Reshaping a minibinder against a SUF Fe-S cluster assembly protein

The surface this binder covered was made mostly of loops, with a mix of acidic, small polar and hydrophobic side chains, together with a little helix and the tail of the chain. It belonged to a bacterial Fe-S cluster assembly protein of the SUF system. All structures and outcomes here came from computation, not measurement, and real binding may differ.

The target sequence: MDGSEDNGNQKSTVPNHTQICDEPEATGNGNSNLRNDIIAALREVYDPEIPLNVYDLGLIYKISVRPNCDVSIDMTLTSPNCPVAGSLPGEVESAAQSVDGVGKVSVDLVWDPPWDMDRMGEAAKLQLGLL

The starting design, a 94-residue minibinder: PSVLERAEARLDRLVDAAVRRASPDDRRQARTLLTLFKRMLSAPYERAAAAGPHPRVVLEMKLRLPSGRAYRLTAIIDGDRPSAALRELPPHQQ

In silico complex, binder last:
């Protein structure tokens, strides 16, 4: 096992200046590493009936990363009467919280605008046969 | 059962009949798309029901299956009367 040789506990020692989570770069993609890690984690959370993750299904409306690394996520459900309405926000919160370097996570369930199929990406639509 | 539940039951029967002898991949995809369609039906219905005593909703979606077979699925709720239709489309159409 090579795990002990790794000394890969990067969470505890960051030699850079400060852990700045909302750092605007010249390109406007400045905090993309943490945001990308959150997106990857959200892609592991699946709808229990539709075989797509919540990010590719278009349920995540906004991911905001603050300078202190706190994260706010606005999400919706495919309908207000969805039988799984109570479980997905908690799964989204847990997935985002599992990302190294993330502070406090809050998830808000929003209903405006309502979800529709056009919120799915083209690859997801192709996989489901909507294109 | 509510009018929405009755609409959903009609959609189930139509899609199940259309794919009864289809490949396993087609059946799985049709069921996934049907689930999605039912979820899309509830929000327009609830808005229409909140707006007045006689809600009227029409929802339509194309379903394209892995085999290349395609359908137009339609649901109509007119007050307390649901209806549904499923029409096979030519495989090459836009």
């Amino acid at each position: 096992m090579d795990g002990s040789e790794d000394n890969g506990n990067q969470k505890s020692t960051v030699p850079n200046h400060t852990q700045i989570c909302d750092e605007p770069e010249a390109t406007g993609n400045g905090n993309s590493n943490l945001r990308n890690d959150i997106i990857a984690a959200l892609r592991e959370v699946y709808d229990p009936e539709i075989p797509l993750n919540v990010y590719d299904l278009g349920l995540i409306y906004k991911i905001s990363v603050r300078p202190n690394c706190d994260v706010s996520i606005d999400m919706t459900l495919t309908s207000p009467n969805c039988p799984v309405a109570g479980s997905l926000p908690g799964e989204v919160e847990s997935a985002a919280q599992s990302v190294d370097g993330v502070g406090k996570v809050s998830v808000d369930l929003v209903w405006d605008p309502p979800w529709d199929m056009d919120r799915m990406g083209e690859a997801a639509k192709l996989q489901l046969g909507l294109l | 059962p509510s009018v929405l539940e009755r609409a959903e039951a009609r959609l189930d029967r139509l899609v199940d009949a259309a794919v009864r002898r289809a490949s396993p991949d087609d059946r799985r995809q049709a069921r996934t798309l049907l689930t999605l369609f039912k979820r899309m039906l509830s929000a327009p219905y609830e808005r229409a029901a909140a707006a007045g005593p006689h809600p009227r909703v029409v929802l339509e979606m194309k379903l394209r299956l892995p085999s290349g077979r395609a359908y137009r699925l339609t649901a109509i709720i007119d007050g307390d009367r649901p209806s549904a239709a499923l029409r096979e489309l030519p495989p090459h159409q836009q």

The model could not place the starting design on the target with confidence. A script chose mutations in the binder, and each trial was compared with the baseline, the best design up to that point.

The first trial, Leu33Lys/Ser42Gly, was predicted to reduce affinity relative to the start. Both sites lay in the binder's second helix, where a hydrophobic side chain became charged and a serine became flexible glycine. Neither design had a reliable pose, so contacts could not explain the result. The start remained the baseline.

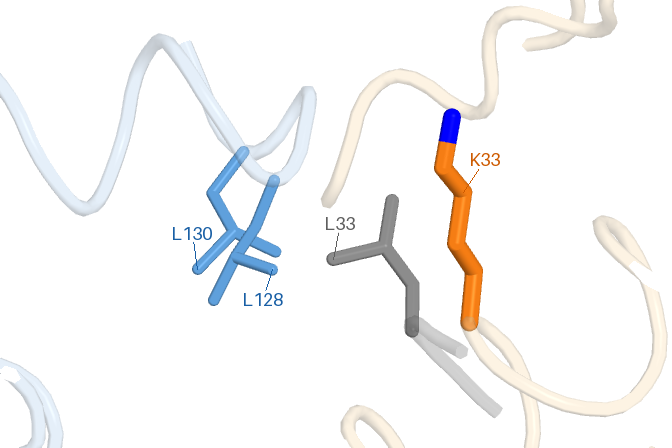
Leu33Lys near target Leu128 and Leu130, with the old side chain in gray, the new one in orange and target residues in blue. Each close-up shows one of several predicted models, with close polar atoms joined by dashes; the text counts only contacts that most of the models share.

Leu63Phe gave a far better predicted binder and became the baseline. The design now had a credible pose, yet the new ring, on the binder's first strand, only grazed target Gly129, Leu130 and Leu131. So little contact hardly explained so large a gain. The mutation may instead have helped the strand sit properly against the target's tail.

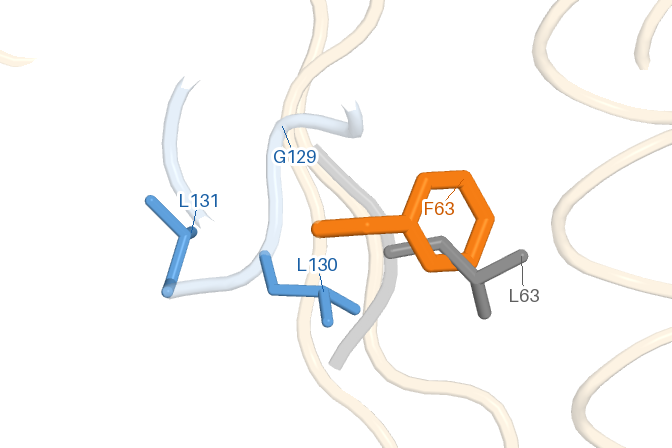
Leu63Phe beside target Gly129, Leu130 and Leu131.

The Gln29Asp/Lys62Ala variant was expected to bind far worse, and was dropped. Gln29, in the second helix, had hydrogen-bonded to the backbone of target Gln127 and Leu128 and rested on Leu128. Lys62, in the first strand, had paired backbones with target Leu131 and packed against it. With both side chains shortened, the model no longer found a convincing pose, though either mutation could have been responsible.

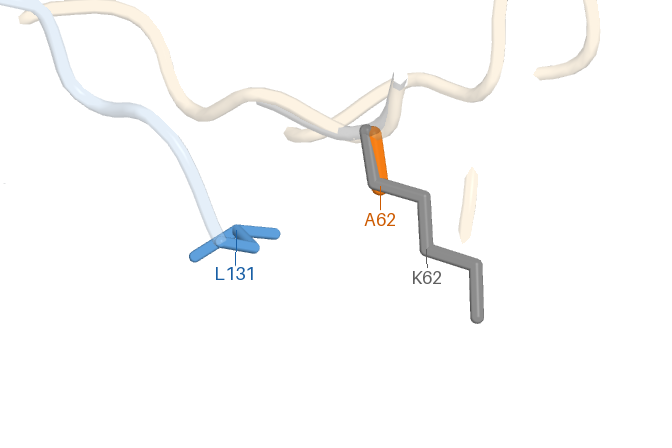
Lys62Ala near target Leu131, with the variant laid onto the earlier design's pose.

With Leu33Phe/Arg39His in place, predicted binding fell sharply, and the baseline stood. Arg39, in the second helix, had formed salt bridges with target Asp47 and Glu49. Histidine, shorter and usually neutral, hydrogen-bonded to target Glu49 and Thr78 but made no salt bridge. Phe33 kept the leucine's contact with target Leu130 and lost Leu128. The missing charge pairing was a plausible cause, but was not tested alone.

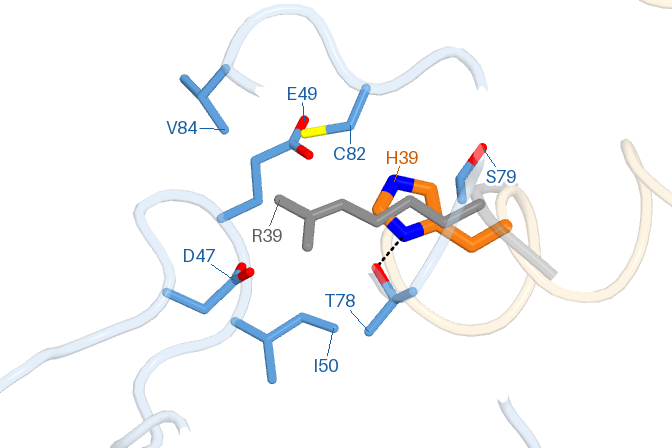
Arg39His among target Asp47, Glu49, Thr78, Ser79 and Cys82.

Arg64Asn appeared detrimental to modelled binding and was not kept. This first-strand residue retained its backbone pairing with target Gly129, and asparagine added hydrogen bonds to the backbone of Gly129 and Leu131. But arginine's packing on Leu131 disappeared, as did binder Lys62's hold on that residue and binder Gln29's bond to target Gln127. The new bonds apparently did not repay the disruption around them.

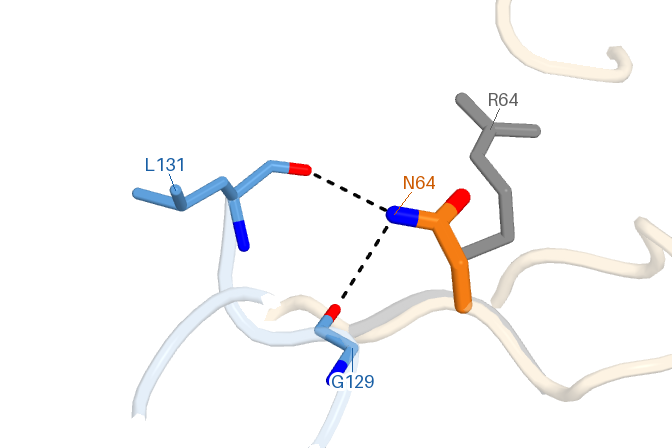
Arg64Asn beside target Gly129 and Leu131.

For Leu36Val/Phe63Tyr, the prediction was a loss in binding, so neither was carried forward. Leu36, in the second helix, had rested on target Trp115, while the shorter valine met Ile50 instead. Binder Thr32 also lost target Ile50, and binder Arg39 lost Ser79. Tyr63 brushed the tail as phenylalanine had, so the visible changes were along the helix, although the added hydroxyl could not be cleared of blame.

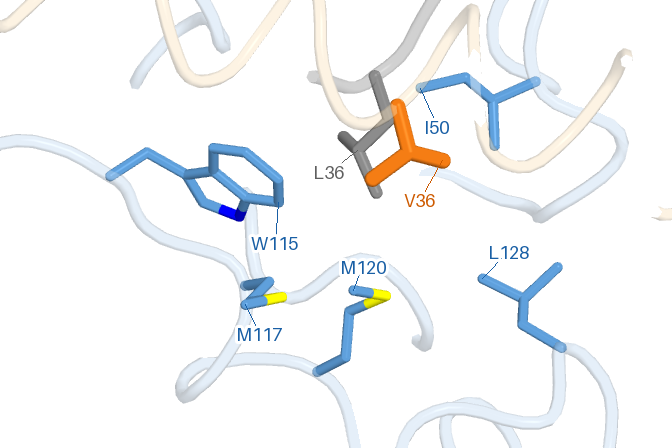
Leu36Val with target Ile50, Trp115, Met117, Met120 and Leu128.

Gln29Arg/Gln93Glu was predicted to enhance affinity, and both mutations joined the baseline. Arg29 kept the hydrogen bond to the backbone of target Gln127, gave up the one to Leu128, and extended its packing from Leu128 to Gly129. A long, positive side chain suits the exposed carbonyls at the end of a helix. Position 93, in a binder loop, had no lasting target contact before or after, which made arginine the likelier contributor without proving it.

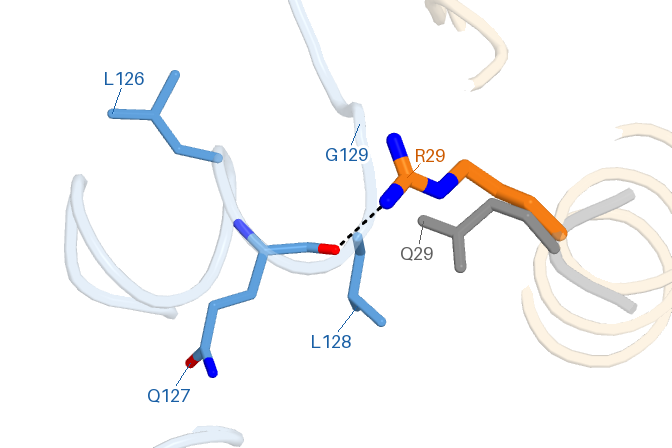
Gln29Arg against target Leu126, Gln127, Leu128 and Gly129.

Ala43Gly/Pro44Ala also yielded a better predicted binder and became the baseline. In the second helix, Ala43 had packed on target Pro80, whereas glycine only skimmed Ser79 and Pro80. Position 44 made no stable contact either way, and binder Ser42 lost its hydrogen bond to target Ser79. Contacts therefore did not explain the gain. Removing a proline may have relaxed the helix, or glycine may have left room for the target's loop.

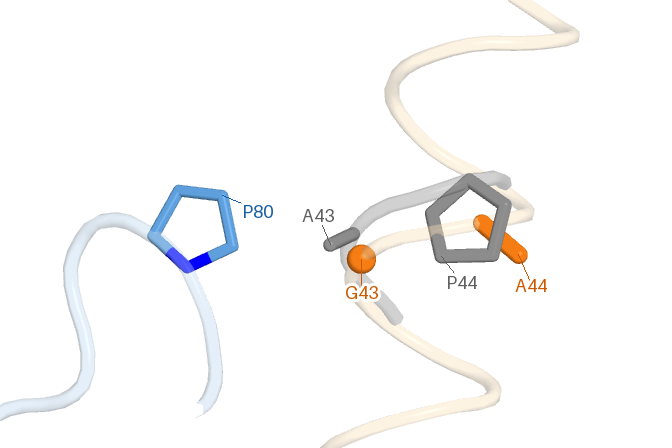
Ala43Gly and Pro44Ala near target Pro80.

The Met40Tyr variant was expected to bind about equally well, so methionine stayed. Both side chains reached from the second helix to target Trp115 and Met117, and tyrosine also touched Asp116. Binder Leu36 gained contacts with target Ile50, Met117 and Met120. The site seemed to have room for a ring, but the extra contact brought no clear benefit.

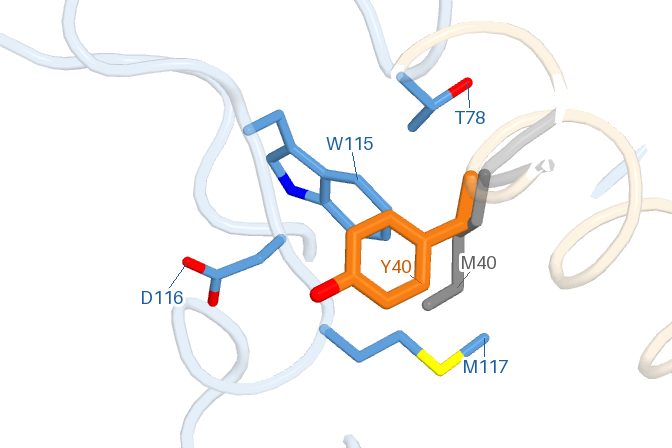
Met40Tyr with target Thr78, Trp115, Asp116 and Met117.

With Thr35Leu, the modelled complex was weaker, and the mutation was dropped. Both residues packed from the second helix onto target Glu49 and Ile50. Binder Leu36 even gained target Met117, and binder Ser42 a hydrogen bond to target Asn81, so contacts offered no clear explanation. Threonine's compact, partly polar shape may better suit a spot shared by a charged and a hydrophobic neighbor.

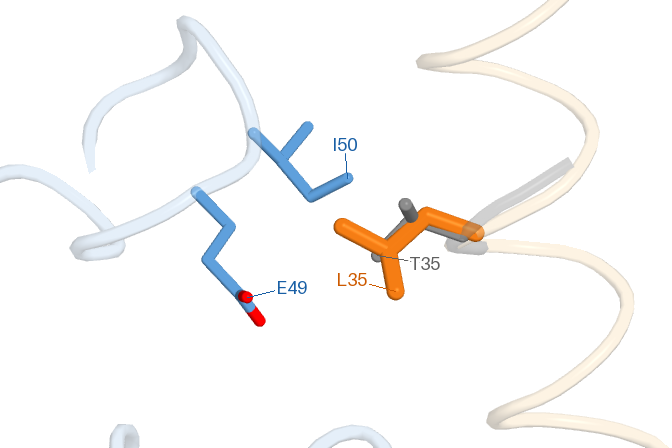
Thr35Leu against target Glu49 and Ile50.

Arg47Glu/Ala70Asn appeared harmful to predicted binding and was discarded. Arg47, in the second helix, had lain against target Pro114, which the shorter glutamate scarcely reached. On the second strand, Asn70 pressed on target Leu131 where alanine had only grazed it. Reversing a charge near an acidic target could have been costly, but so could setting a polar group against leucine.

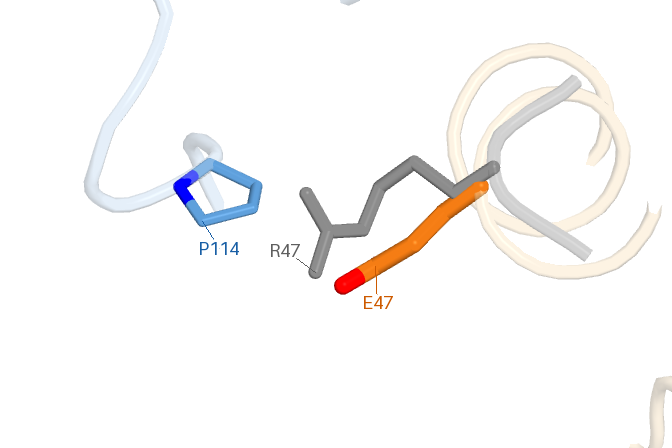
Arg47Glu beside target Pro114.

Thr35Asn/Arg39Ser brought a large computed loss and was not kept. Ser39 still hydrogen-bonded to target Thr78, but lacked the reach and charge for salt bridges with Asp47 and Glu49. Asn35 lost target Ile50 and hardly met Glu49. Both mutations loosened the grip on the same acidic loop, and new contacts from binder Leu36 and Ser42 evidently did not compensate.

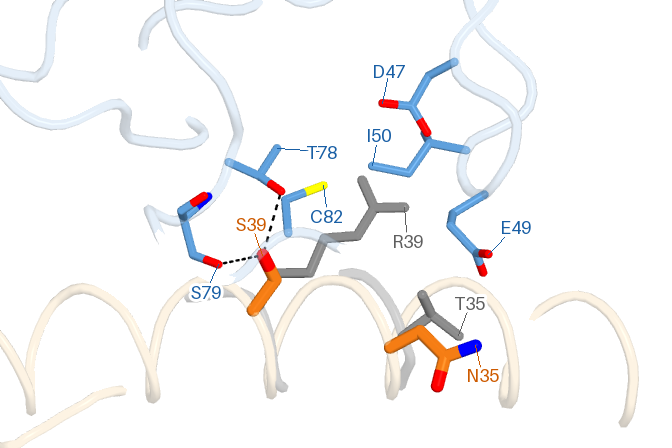
Arg39Ser and Thr35Asn with target Asp47, Glu49, Ile50, Thr78 and Ser79.

Arg29Asn/Leu36Phe was predicted to reduce affinity greatly, leaving the baseline unchanged. Asn29 bonded to the backbone of target Leu128 instead of Gln127 and lost arginine's packing. Leu36 had sat on target Thr78 and Trp115, while phenylalanine left Thr78 and spread across Ile50, Leu57, Trp115, Met120 and Leu128. Binder Arg39 also lost target Ser79. The ring may have crowded the helix out of position, though its effect was not isolated.

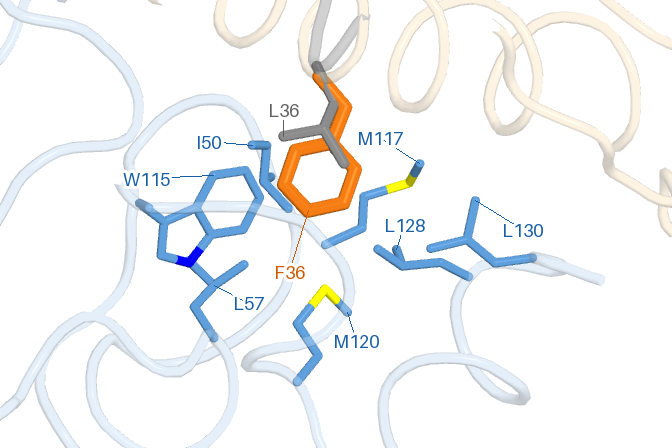
Leu36Phe among target Ile50, Leu57, Trp115, Met120 and Leu128.

Arg29Asp on its own made a worse predicted binder, so arginine stayed. Aspartate held no persistent contact, giving up the hydrogen bond to target Gln127 and the packing on Leu128 and Gly129. A short, negative side chain cannot donate a hydrogen bond to backbone carbonyls. This suggested that aspartate had also contributed to the earlier loss with Gln29Asp/Lys62Ala.

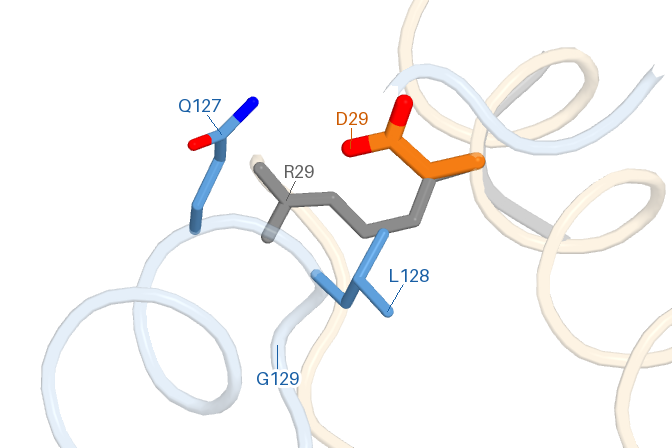
Arg29Asp near target Gln127, Leu128 and Gly129.

The Phe63Ile variant was expected to bind about as well as the baseline, which kept phenylalanine. Isoleucine made the same light contact with target Gly129, Leu130 and Leu131, so an aromatic ring seemed unnecessary. Nor could size explain the earlier gain, since isoleucine is no larger than the original leucine. Both phenylalanine and isoleucine favor strands more than leucine does, which offered one possible reason.

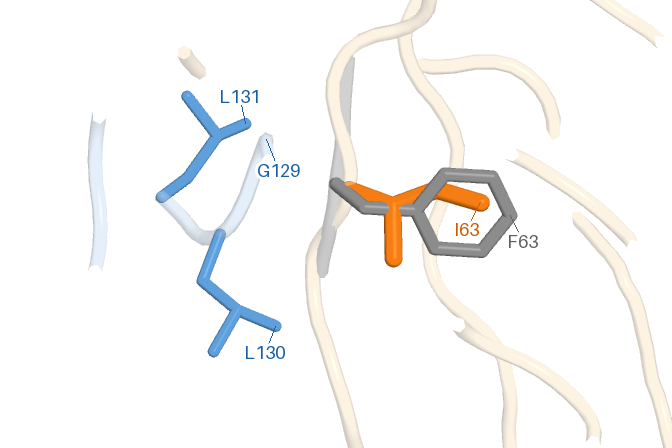
Phe63Ile beside target Gly129, Leu130 and Leu131.

With Leu33Val/Arg39Ser in place, computed binding declined, and both were dropped. Val33 retained target Leu130 but lost Leu128. Ser39 hydrogen-bonded to target Thr78 and the backbone of Ser79, yet the salt bridges with Asp47 and Glu49 were again gone. The loss was milder than with Thr35Asn/Arg39Ser, hinting that the mutation accompanying serine mattered too.

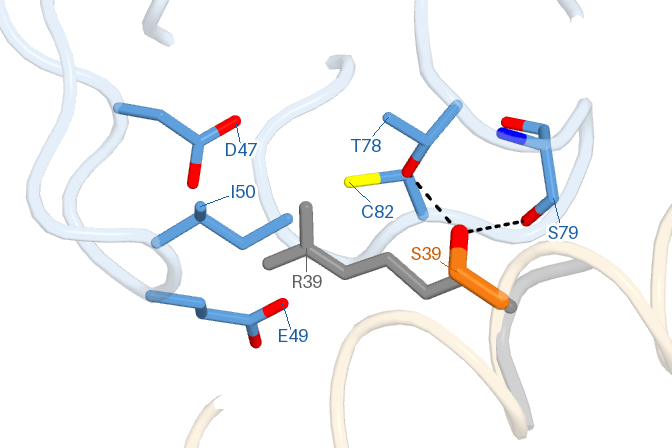
Arg39Ser with target Asp47, Glu49, Thr78 and Ser79.

Leu36Gln/Arg64Glu appeared severely detrimental in the prediction and was discarded. Leu36 had packed on target Thr78 and Trp115, and Arg64 had paired with target Gly129 and lain along Leu131. The variant could not be positioned with confidence. Glutamine put a polar amide in largely hydrophobic surroundings, and glutamate put a negative charge near the target's acidic C-terminus. Either might have unsettled the complex.

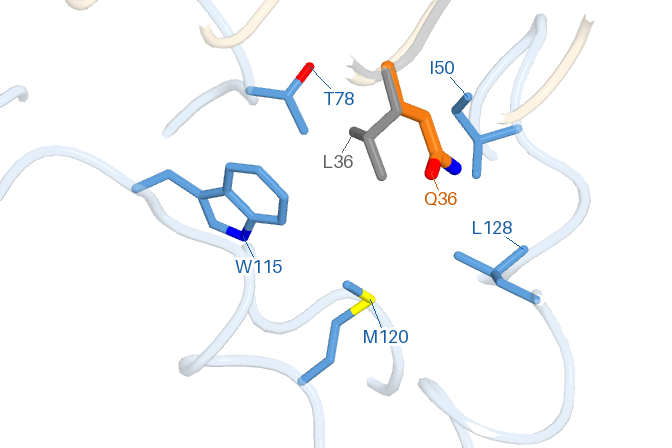
Leu36Gln near target Ile50, Thr78, Trp115, Met120 and Leu128, with the variant laid onto the earlier design's pose.

For Leu36Phe/Arg64Lys, the model indicated a large loss, and the baseline held. Lys64 preserved arginine's contacts with target Gly129 and Leu131. Phe36 again left target Thr78, this time touching Ile50, Trp115, Met117, Met120 and Leu128. Binder Arg39 gained packing on target Glu49, but binder Arg29 lost Gly129 and binder Thr35 lost Ile50. A second large loss involving this ring strengthened the suspicion that it was too bulky.

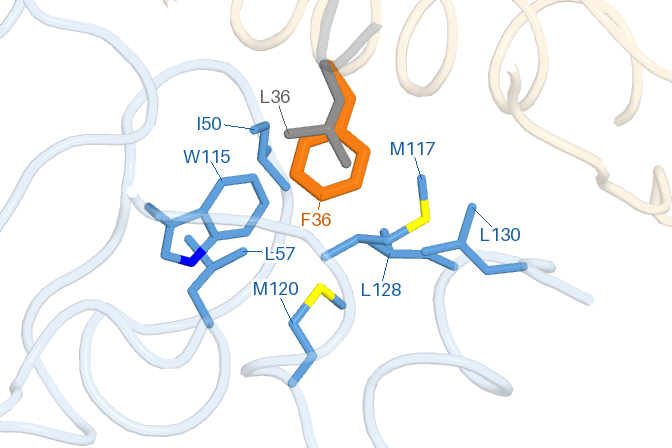
Leu36Phe among target Ile50, Trp115, Met117, Met120 and Leu128.

Thr32Val/Phe63Leu was predicted to weaken affinity greatly and was not kept. Val32, in the second helix, packed on target Ile50 and Pro51 just as threonine had. Leu63 only grazed target Gly129, and binder Lys62 lost its backbone pairing and packing with target Leu131, although binder Arg64 gained a bond to that residue's backbone. Together with the gain from Leu63Phe alone, this pointed to the restored leucine as the likelier cause.

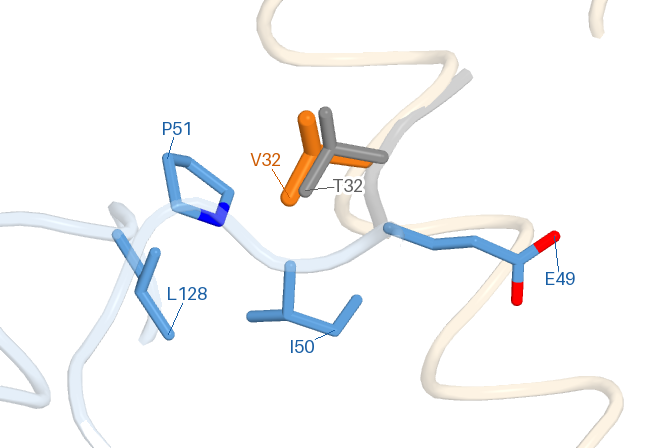
Thr32Val with target Glu49, Ile50, Pro51 and Leu128.

The best design overall carried Gln29Arg, Ala43Gly, Pro44Ala, Leu63Phe and Gln93Glu. It had a confidently modelled interface and was predicted to bind far better than the start.

Its sequence: PSVLERAEARLDRLVDAAVRRASPDDRRRARTLLTLFKRMLSGAYERAAAAGPHPRVVLEMKFRLPSGRAYRLTAIIDGDRPSAALRELPPHEQ

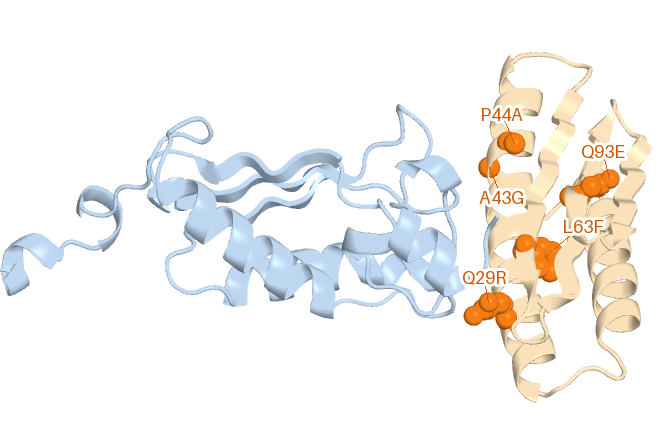
The final complex, with the target in pale blue, the binder in pale orange and side chains that differ from the start as orange spheres.

For this target, the predictions favored a helix laid across the loops and a strand paired with the tail. On the binder's helix, they favored arginine at 39 for target Asp47 and Glu49, and a long hydrogen-bond donor at 29 for the backbone of target Gln127. Leucine suited 33, against target Leu128 and Leu130, and 36, against Thr78 and Trp115, though alternatives were only tried in pairs. Threonines at 32 and 35 covered target Ile50 and its neighbors, methionine or tyrosine at 40 met Trp115 and Met117, and arginine at 47 lay on Pro114. Glycine at 43 and alanine at 44 were favored together.

On the binder's strand, Met61 packed on target Met117 and Leu130, while the long, basic Lys62 and Arg64 paired backbones with target Leu131 and Gly129 and covered Leu131. Between them, the predictions favored phenylalanine or isoleucine at 63. They argued against leucine there, aspartate at 29, leucine at 35 and asparagine at 64, and, less directly, against losing the charge at 39 or changing the size or polarity of 36. Keeping the acidic loop and the tail engaged together seemed to matter more than adding contacts.